Nanobody design against the exodeoxyribonuclease 7 small subunit

A lone arginine stands among the glutamates of a mostly helical site on the exodeoxyribonuclease 7 small subunit from Bacillota. Nothing here is measured in a lab: all structures and effects are computed.

Target sequence: MKKGMTFEESIARLEEIVAALDEEALSLEEGLKLYEEGVKLADACGKTLENARLKLETLSPQAQQPADGQKE

Starting nanobody: QVQLVESGGSLVQPGGSLRLSCAASGRTSALAAYGWFRQAPGKEREFVAAIRWSDGDTNYADSAKGRFTLSRDNTKNTVYLQMNSLKPDDTAVYYCAASLVTDIDSDWREYRYWGQGTQVTVSS

The predicted pose of the binder on its target:
């Protein structure tokens, strides 16, 4: 993933990569390069979403469930 | 389904300036990099400059460094090549090219889409 990309820009690029990989006219080299970029973007986006999820948990203490507090 | 159209080529005196434009149309959202190449009579296609669309990072041939500037307009799907201090050796047909991958490569074989070219002539 290149510097300066927002989360939204990364998702848009990932969508374009997926669409391009569905095309039958790609060379093997183009397809491999697009696939490699796509994997890196997907990983980066997943980390961004996980960080957002963790932030939401800290802002909503009542979302903590007592499930682990059930004794035996 | 991608078309590239160059414009701005002209006759100019040595030392002069020109601005070339490359407008992309069609499925342009898939394009990740744009390049400018040139070809003089009897010579092979030569790399001039390339730009990555996502971040504006650039790659310039040695013959272009310090004289040519590549830029983009995100709102128009257009790249520009500002050419200053033009020399007779810069005389060529200039081609716009585009790629699906983010590499800003100097190898013309790495570019998938090509325009028809615009003639630049530097002569007194």
């Amino acid at each position: 993933m290149k510097k300066g990309m927002t989360f939204e820009e990364s998702i848009a690029r990932l969508e374009e990569i997926v669409a391009a990989l569905d095309e039958e006219a790609l060379s093997l080299e183009e397809g491999l390069k697009l696939y490699e970029e796509g994997v890196k973007l997907a990983d980066a986006c997943g980390k961004t979403l996980e960080n957002a999820r963790l932030k939401l948990e800290t802002l909503s203490p009542q979302a903590q469930q007592p499930a682990d507090g059930q004794k035996e | 389904q991608v078309q590239l159209v160059e414009s701005g080529g002209s006759l100019v005196q040595p030392g002069g300036s020109l601005r070339l434009s490359c407008a992309a149309s069609g499925r342009t959202s898939a394009l990740a990099a744009y390049g400018w190449f040139r070809q003089a009579p009897g010579k092979e296609r030569e790399f001039v400059a390339a730009i990555r669309w996502s971040d504006g990072d650039t790659n310039y041939a040695d013959s272009a460094k310090g004289r040519f500037t590549l830029s983009r307009d995100n709102t128009k799907n257009t790249v520009y090549l500002q050419m200053n201090s033009l020399k007779p050796d810069d005389t060529a047909v200039y081609y716009c090219a585009a790629s699906l991958v983010t590499d800003i490569d100097s190898d013309w074989r790495e570019y998938r889409y090509w325009g028809q070219g615009t003639q630049v002539t530097v002569s007194s």

Numbering is sequential along each chain, not by an antibody scheme. Residues are the binder's unless marked as the target's. Each variant builds on the baseline, the best design so far.

Variant 1. Tyrosine goes in place of Ser54 in CDR2, which has no steady contact, and glycine in place of Glu110 in CDR3, which pairs with target Lys33 but lies near target Glu29. Predicted binding moves upward, and both changes enter the baseline. Tyr54 lies against target Met5 and Arg13, Gly110 makes no lasting contact, and Ala30 gains a backbone hydrogen bond to that arginine. Added ring packing, relief of charge repulsion or both may be responsible.

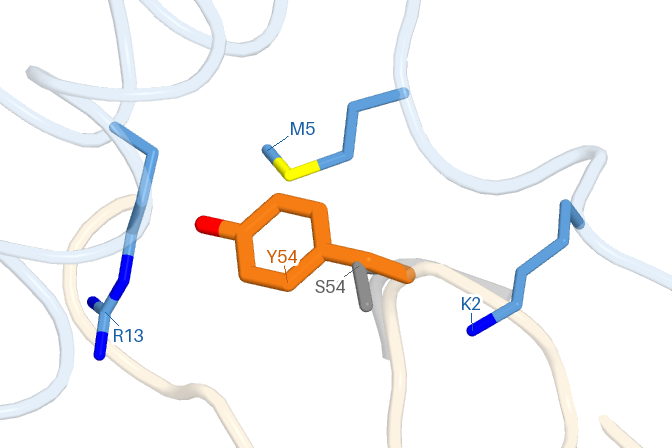
Tyrosine in place of Ser54 beside target Lys2, Met5 and Arg13, with the old side chain gray, the new orange and target residues blue. In every panel, a dashed line is a polar contact in that particular model; the discussion ignores those that don't recur across predictions.

Variant 2. Arginines go in place of Ala30 (CDR1) and Leu100 (CDR3), both backbone-bonded to target Arg13. Phenylalanine replaces Tyr54, and tryptophan replaces Arg112 (CDR3), which bonds to target Glu30 and the Ala25 backbone. With these introduced, predicted affinity falls sharply. No reliable complex emerges; losing a salt bridge and putting positive charge near target Arg13 are both plausible causes.

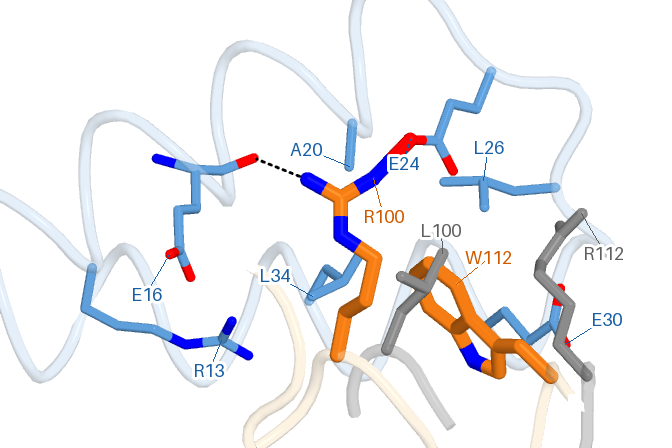
Tryptophan at 112 and arginine at 100, with target Arg13, Glu24, Leu26 and Glu30.

Variant 3. Glutamine goes in place of Tyr54, methionine in place of Val101, lysine in place of Thr102 and tryptophan in place of Asp103. The last three, in CDR3, respectively pack on target Lys33 and Leu34, graze target Arg13 and Glu37, and pair with target Lys33. I'd call the set a heavy loser for predicted binding. The model cannot place it convincingly, perhaps because a ring and a salt bridge disappear together.

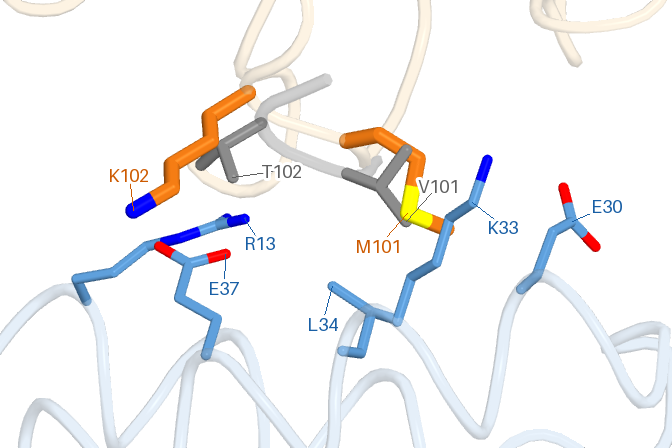
Methionine at 101 and lysine at 102, with target Arg13, Lys33, Leu34 and Glu37.

Variant 4. Arginine goes in place of Ser29 (CDR1), which hydrogen-bonds to target Glu16, and tyrosine in place of the lightly engaged Thr102. The predicted direction for binding is downward. Arg29 touches target Glu16 without forming a salt bridge. Tyr102 reaches target Lys2 and Glu37 while Tyr54 loses target Arg13, suggesting the new ring disturbs existing packing.

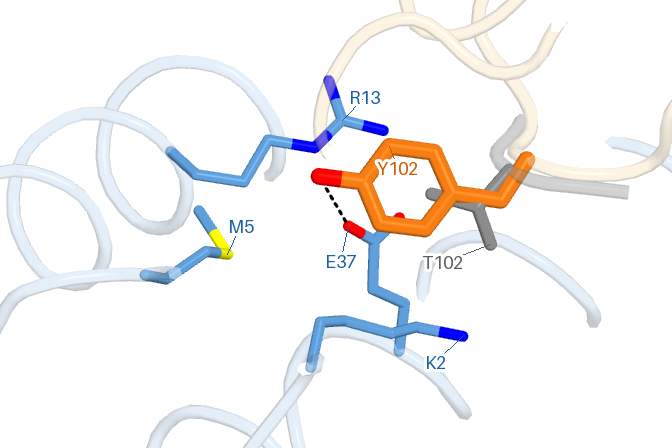
Tyrosine at 102, with target Lys2, Met5, Arg13 and Glu37.

Variant 5. Histidine goes in place of Ser29, the partner of target Glu16, and glutamine in place of Asp103, the partner of target Lys33. With this pair, modelled affinity falls. His29 keeps contact but no hydrogen bond, and neutral Gln103 only brushes the lysine. Either lost polar interaction could explain the drop.

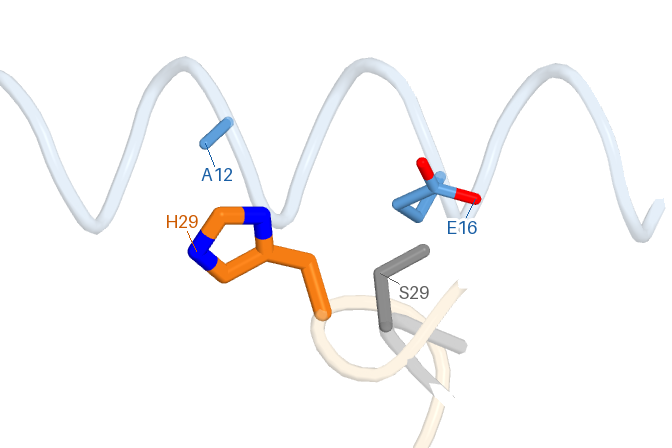
Histidine at 29, with target Ala12 and Glu16.

Variant 6. Leucine goes in place of Ala30 and phenylalanine in place of Leu100, both backbone partners of target Arg13. I'd expect this pair to be a loser for binding. The backbone bonds survive, Leu30 adds packing on target Glu16 and Ala20, and Phe100 on target Leu26. These contacts do not explain the decline.

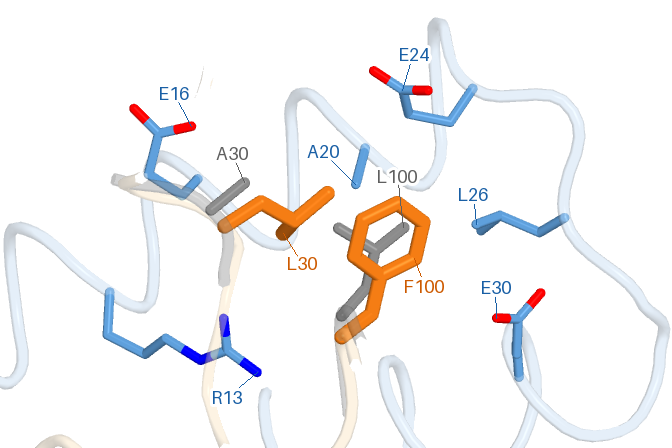
Phenylalanine at 100 and leucine at 30, with target Arg13, Glu16, Ala20 and Leu26.

Variant 7. Serine goes in place of Ala30, backbone-bonded to target Arg13, and methionine in place of Val101, against target Lys33 and Leu34. Threonine replaces Ser106 and proline replaces Trp108, both CDR3 positions without steady contact. Predicted binding goes up, and all four are carried forward. Ser30 leaves target Arg13 for target Ala19, Ala20 and Glu24, hydrogen-bonding to the last. Met101 also reaches target Glu30, and Tyr54 target Glu9. The interface seems to resettle favorably, although Ser29 loses its hydrogen bond and Asp55 approaches the like-charged target Glu9. No single change can take the credit here.

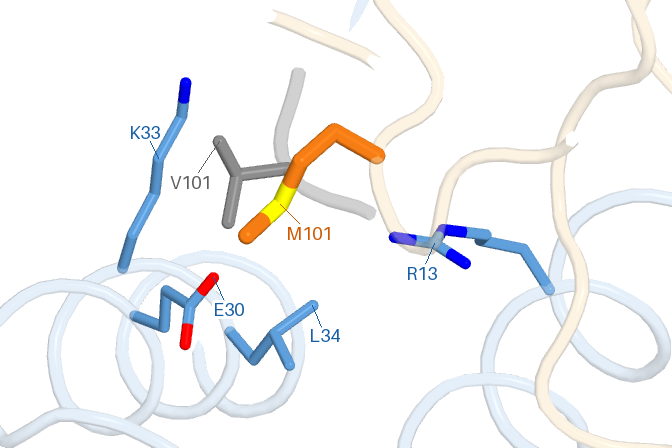
Methionine at 101, with target Arg13, Glu30, Lys33 and Leu34.

Variant 8. Glycine goes in place of Ser29, which now only skims target Glu15, Glu16 and Ala19. With it, computed affinity plunges, and no trustworthy binding arrangement remains. Such light contacts cannot account for that; glycine may make CDR1 too flexible.

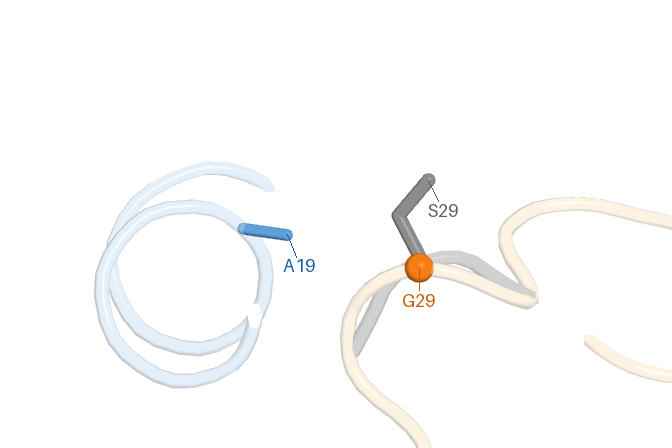
Glycine at 29, laid onto the earlier design's pose, with target Ala19.

Variant 9. Asparagine goes in place of Trp53 in CDR2, which just brushes target Glu16. I'd call it a winner for predicted binding, and it joins the baseline. Asn53 touches the same glutamate just as lightly, so contacts offer no explanation. A small polar group may suit this acidic edge better than a large ring.

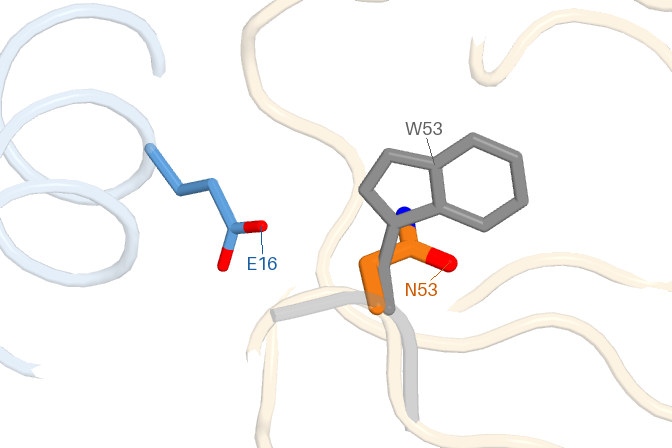
Asparagine at 53, with target Glu16.

Variant 10. Lysine goes in place of Arg27 in CDR1, which packs and forms a salt bridge with target Glu23. Predicted binding shows no real movement, so Arg27 stays. Lys27 keeps the packing without the bridge, suggesting that a long, positive side chain is enough.

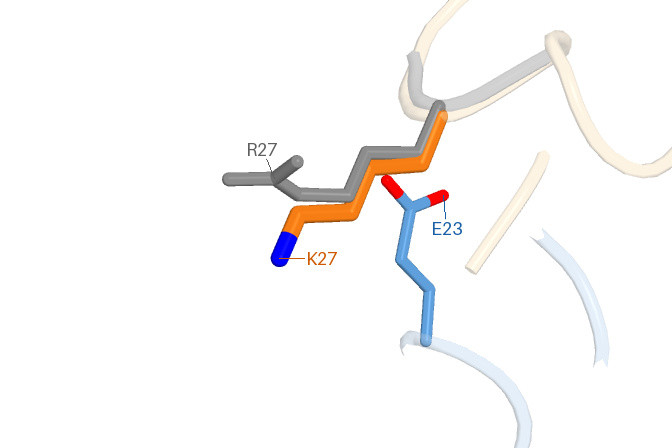
Lysine at 27, with target Glu23.

Variant 11. Histidine goes in place of Arg27 (paired with target Glu23) and lysine in place of Asn53 (near target Glu16). Glutamate replaces Tyr54 (on target Met5, Glu9 and Arg13), and arginine replaces Leu100 (on target Arg13 and Glu24). With these, expected affinity drops steeply, leaving no dependable pose. An acid near target Glu9 is one suspect among several.

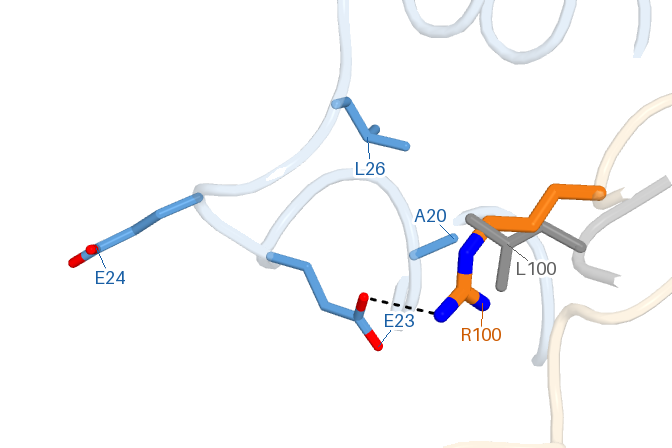
Arginine at 100, with target Ala20, Glu23, Glu24 and Leu26.

Variant 12. Lysine goes in place of Leu31 (CDR1, grazing target Glu16), leucine in place of Tyr54, and tyrosine in place of Thr102 (now against target Arg13). Tryptophan replaces Arg112, which now bridges target Glu24 and Glu30. I'd rate the combination a major loser for predicted binding. It cannot be placed with confidence, possibly because tryptophan cannot supply the charge those glutamates favor.

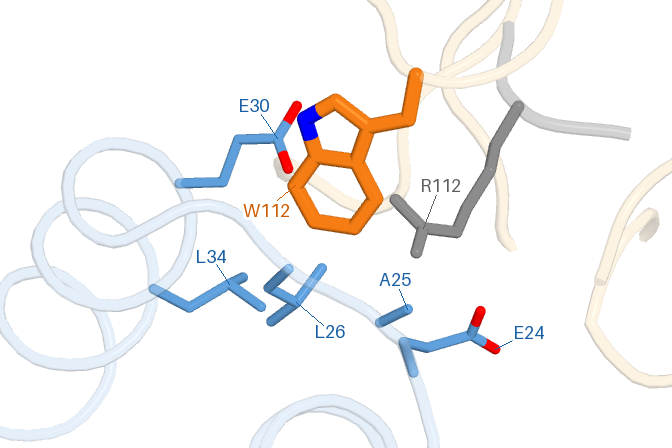
Tryptophan at 112, with target Glu24, Ala25, Leu26 and Glu30.

Variant 13. Serine goes in place of Arg27, the partner of target Glu23. In CDR2, asparagine replaces the unengaged Arg52, leucine replaces Asn53 beside target Glu16, and tryptophan replaces the packed Tyr54. Predicted binding heads far downward, with no credible complex. Removing two positive charges may hurt against this acidic site, though no change is isolated.

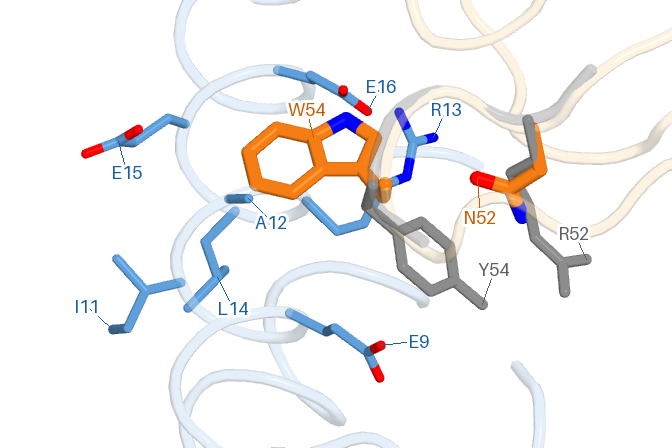
Tryptophan at 54 and asparagine at 52, laid onto the earlier design's pose, with target Glu9, Arg13 and Glu16.

Variant 14. Alanine goes in place of Ser30, which rests on target Ala19 and Ala20 and hydrogen-bonds to target Glu24. With this reversion, predicted affinity falls. Ala30 keeps both alanine contacts, but target Glu24 loses its hydrogen bond, its salt bridge with Arg112 and its packing with Tyr113. The serine hydroxyl probably holds that glutamate in position for CDR3.

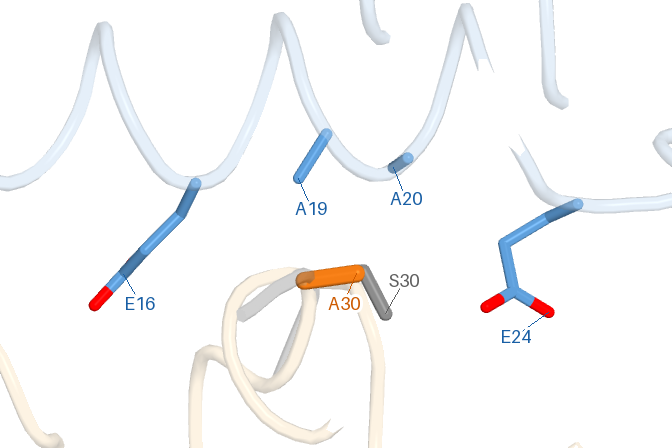
Alanine at 30, with target Glu16, Ala19, Ala20 and Glu24.

Variant 15. Asparagine goes in place of the lightly touching Ser29, and methionine in place of Leu100, which contacts target Arg13 and Glu24. I'd call the pair a loser for modelled binding. Asn29 settles against target Ala19, and Met100 keeps its backbone bond while moving onto target Ala20 and Leu26. Ser30 and Arg112 both release target Glu24, the likely cost.

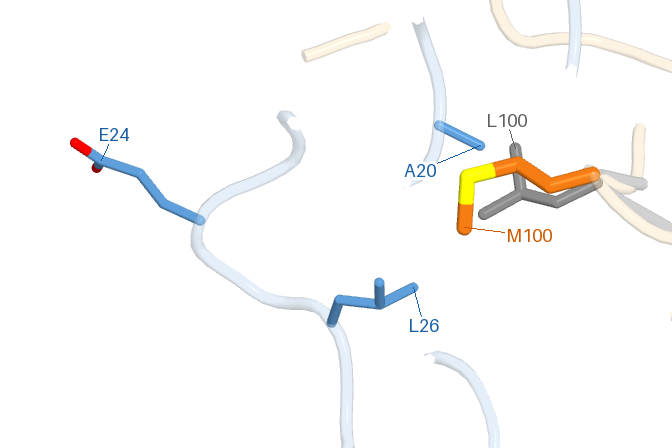
Methionine at 100, with target Ala20, Glu24 and Leu26.

Variant 16. Tyrosine goes in place of Ser30 and histidine in place of Tyr113 in CDR3; both old residues hydrogen-bond to target Glu24. The predicted direction for binding is sharply downward. Tyr30 lies on target Ala19, Ala20 and Glu23, His113 has no steady contact, and Leu100 and Arg112 also lose target Glu24. Dismantling this network probably explains the fall.

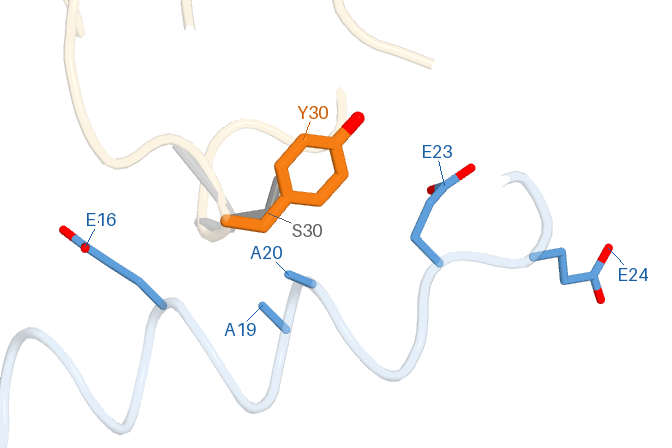
Tyrosine at 30, with target Ala19, Ala20, Glu23 and Glu24.

The best design is variant 9, carrying Ser30, Asn53, Tyr54, Met101, Thr106, Pro108 and Gly110. It is predicted to bind far better than the start, with moderate confidence in its interface.

Final sequence: QVQLVESGGSLVQPGGSLRLSCAASGRTSSLAAYGWFRQAPGKEREFVAAIRNYDGDTNYADSAKGRFTLSRDNTKNTVYLQMNSLKPDDTAVYYCAASLMTDIDTDPRGYRYWGQGTQVTVSS

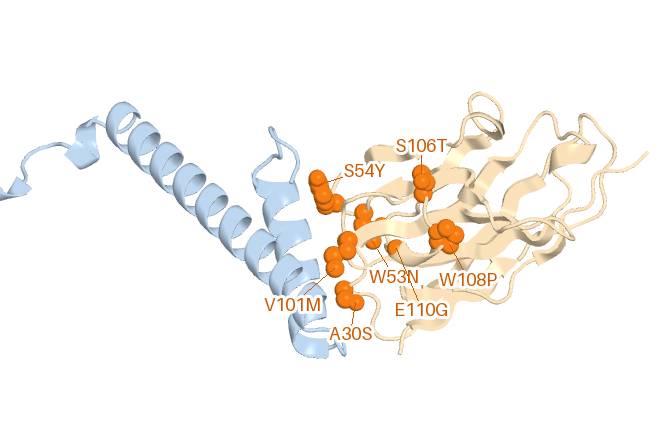
The final complex, with the target pale blue, the binder pale orange and side chains that differ from the start as orange spheres.

The predictions favor a polar network around target Glu24: a small hydroxyl at 30, tyrosine at 113, and arginine at 112, which also pairs with target Glu30. Around target Arg13, they favor Tyr54, Thr102 and the backbone bond from Leu100. Met101 covers target Lys33 and Leu34, with an acid at 103 pairing with the lysine. Position 27 accepts arginine or lysine against target Glu23, while 53 prefers asparagine to tryptophan.

They argue against glycine at 29, bulk at 30 and anything that frees target Glu24, even in exchange for extra hydrophobic contact. Every replacement of Tyr54, Leu100 or Arg112 also fares worse, but always alongside other changes, so those preferences are less certain.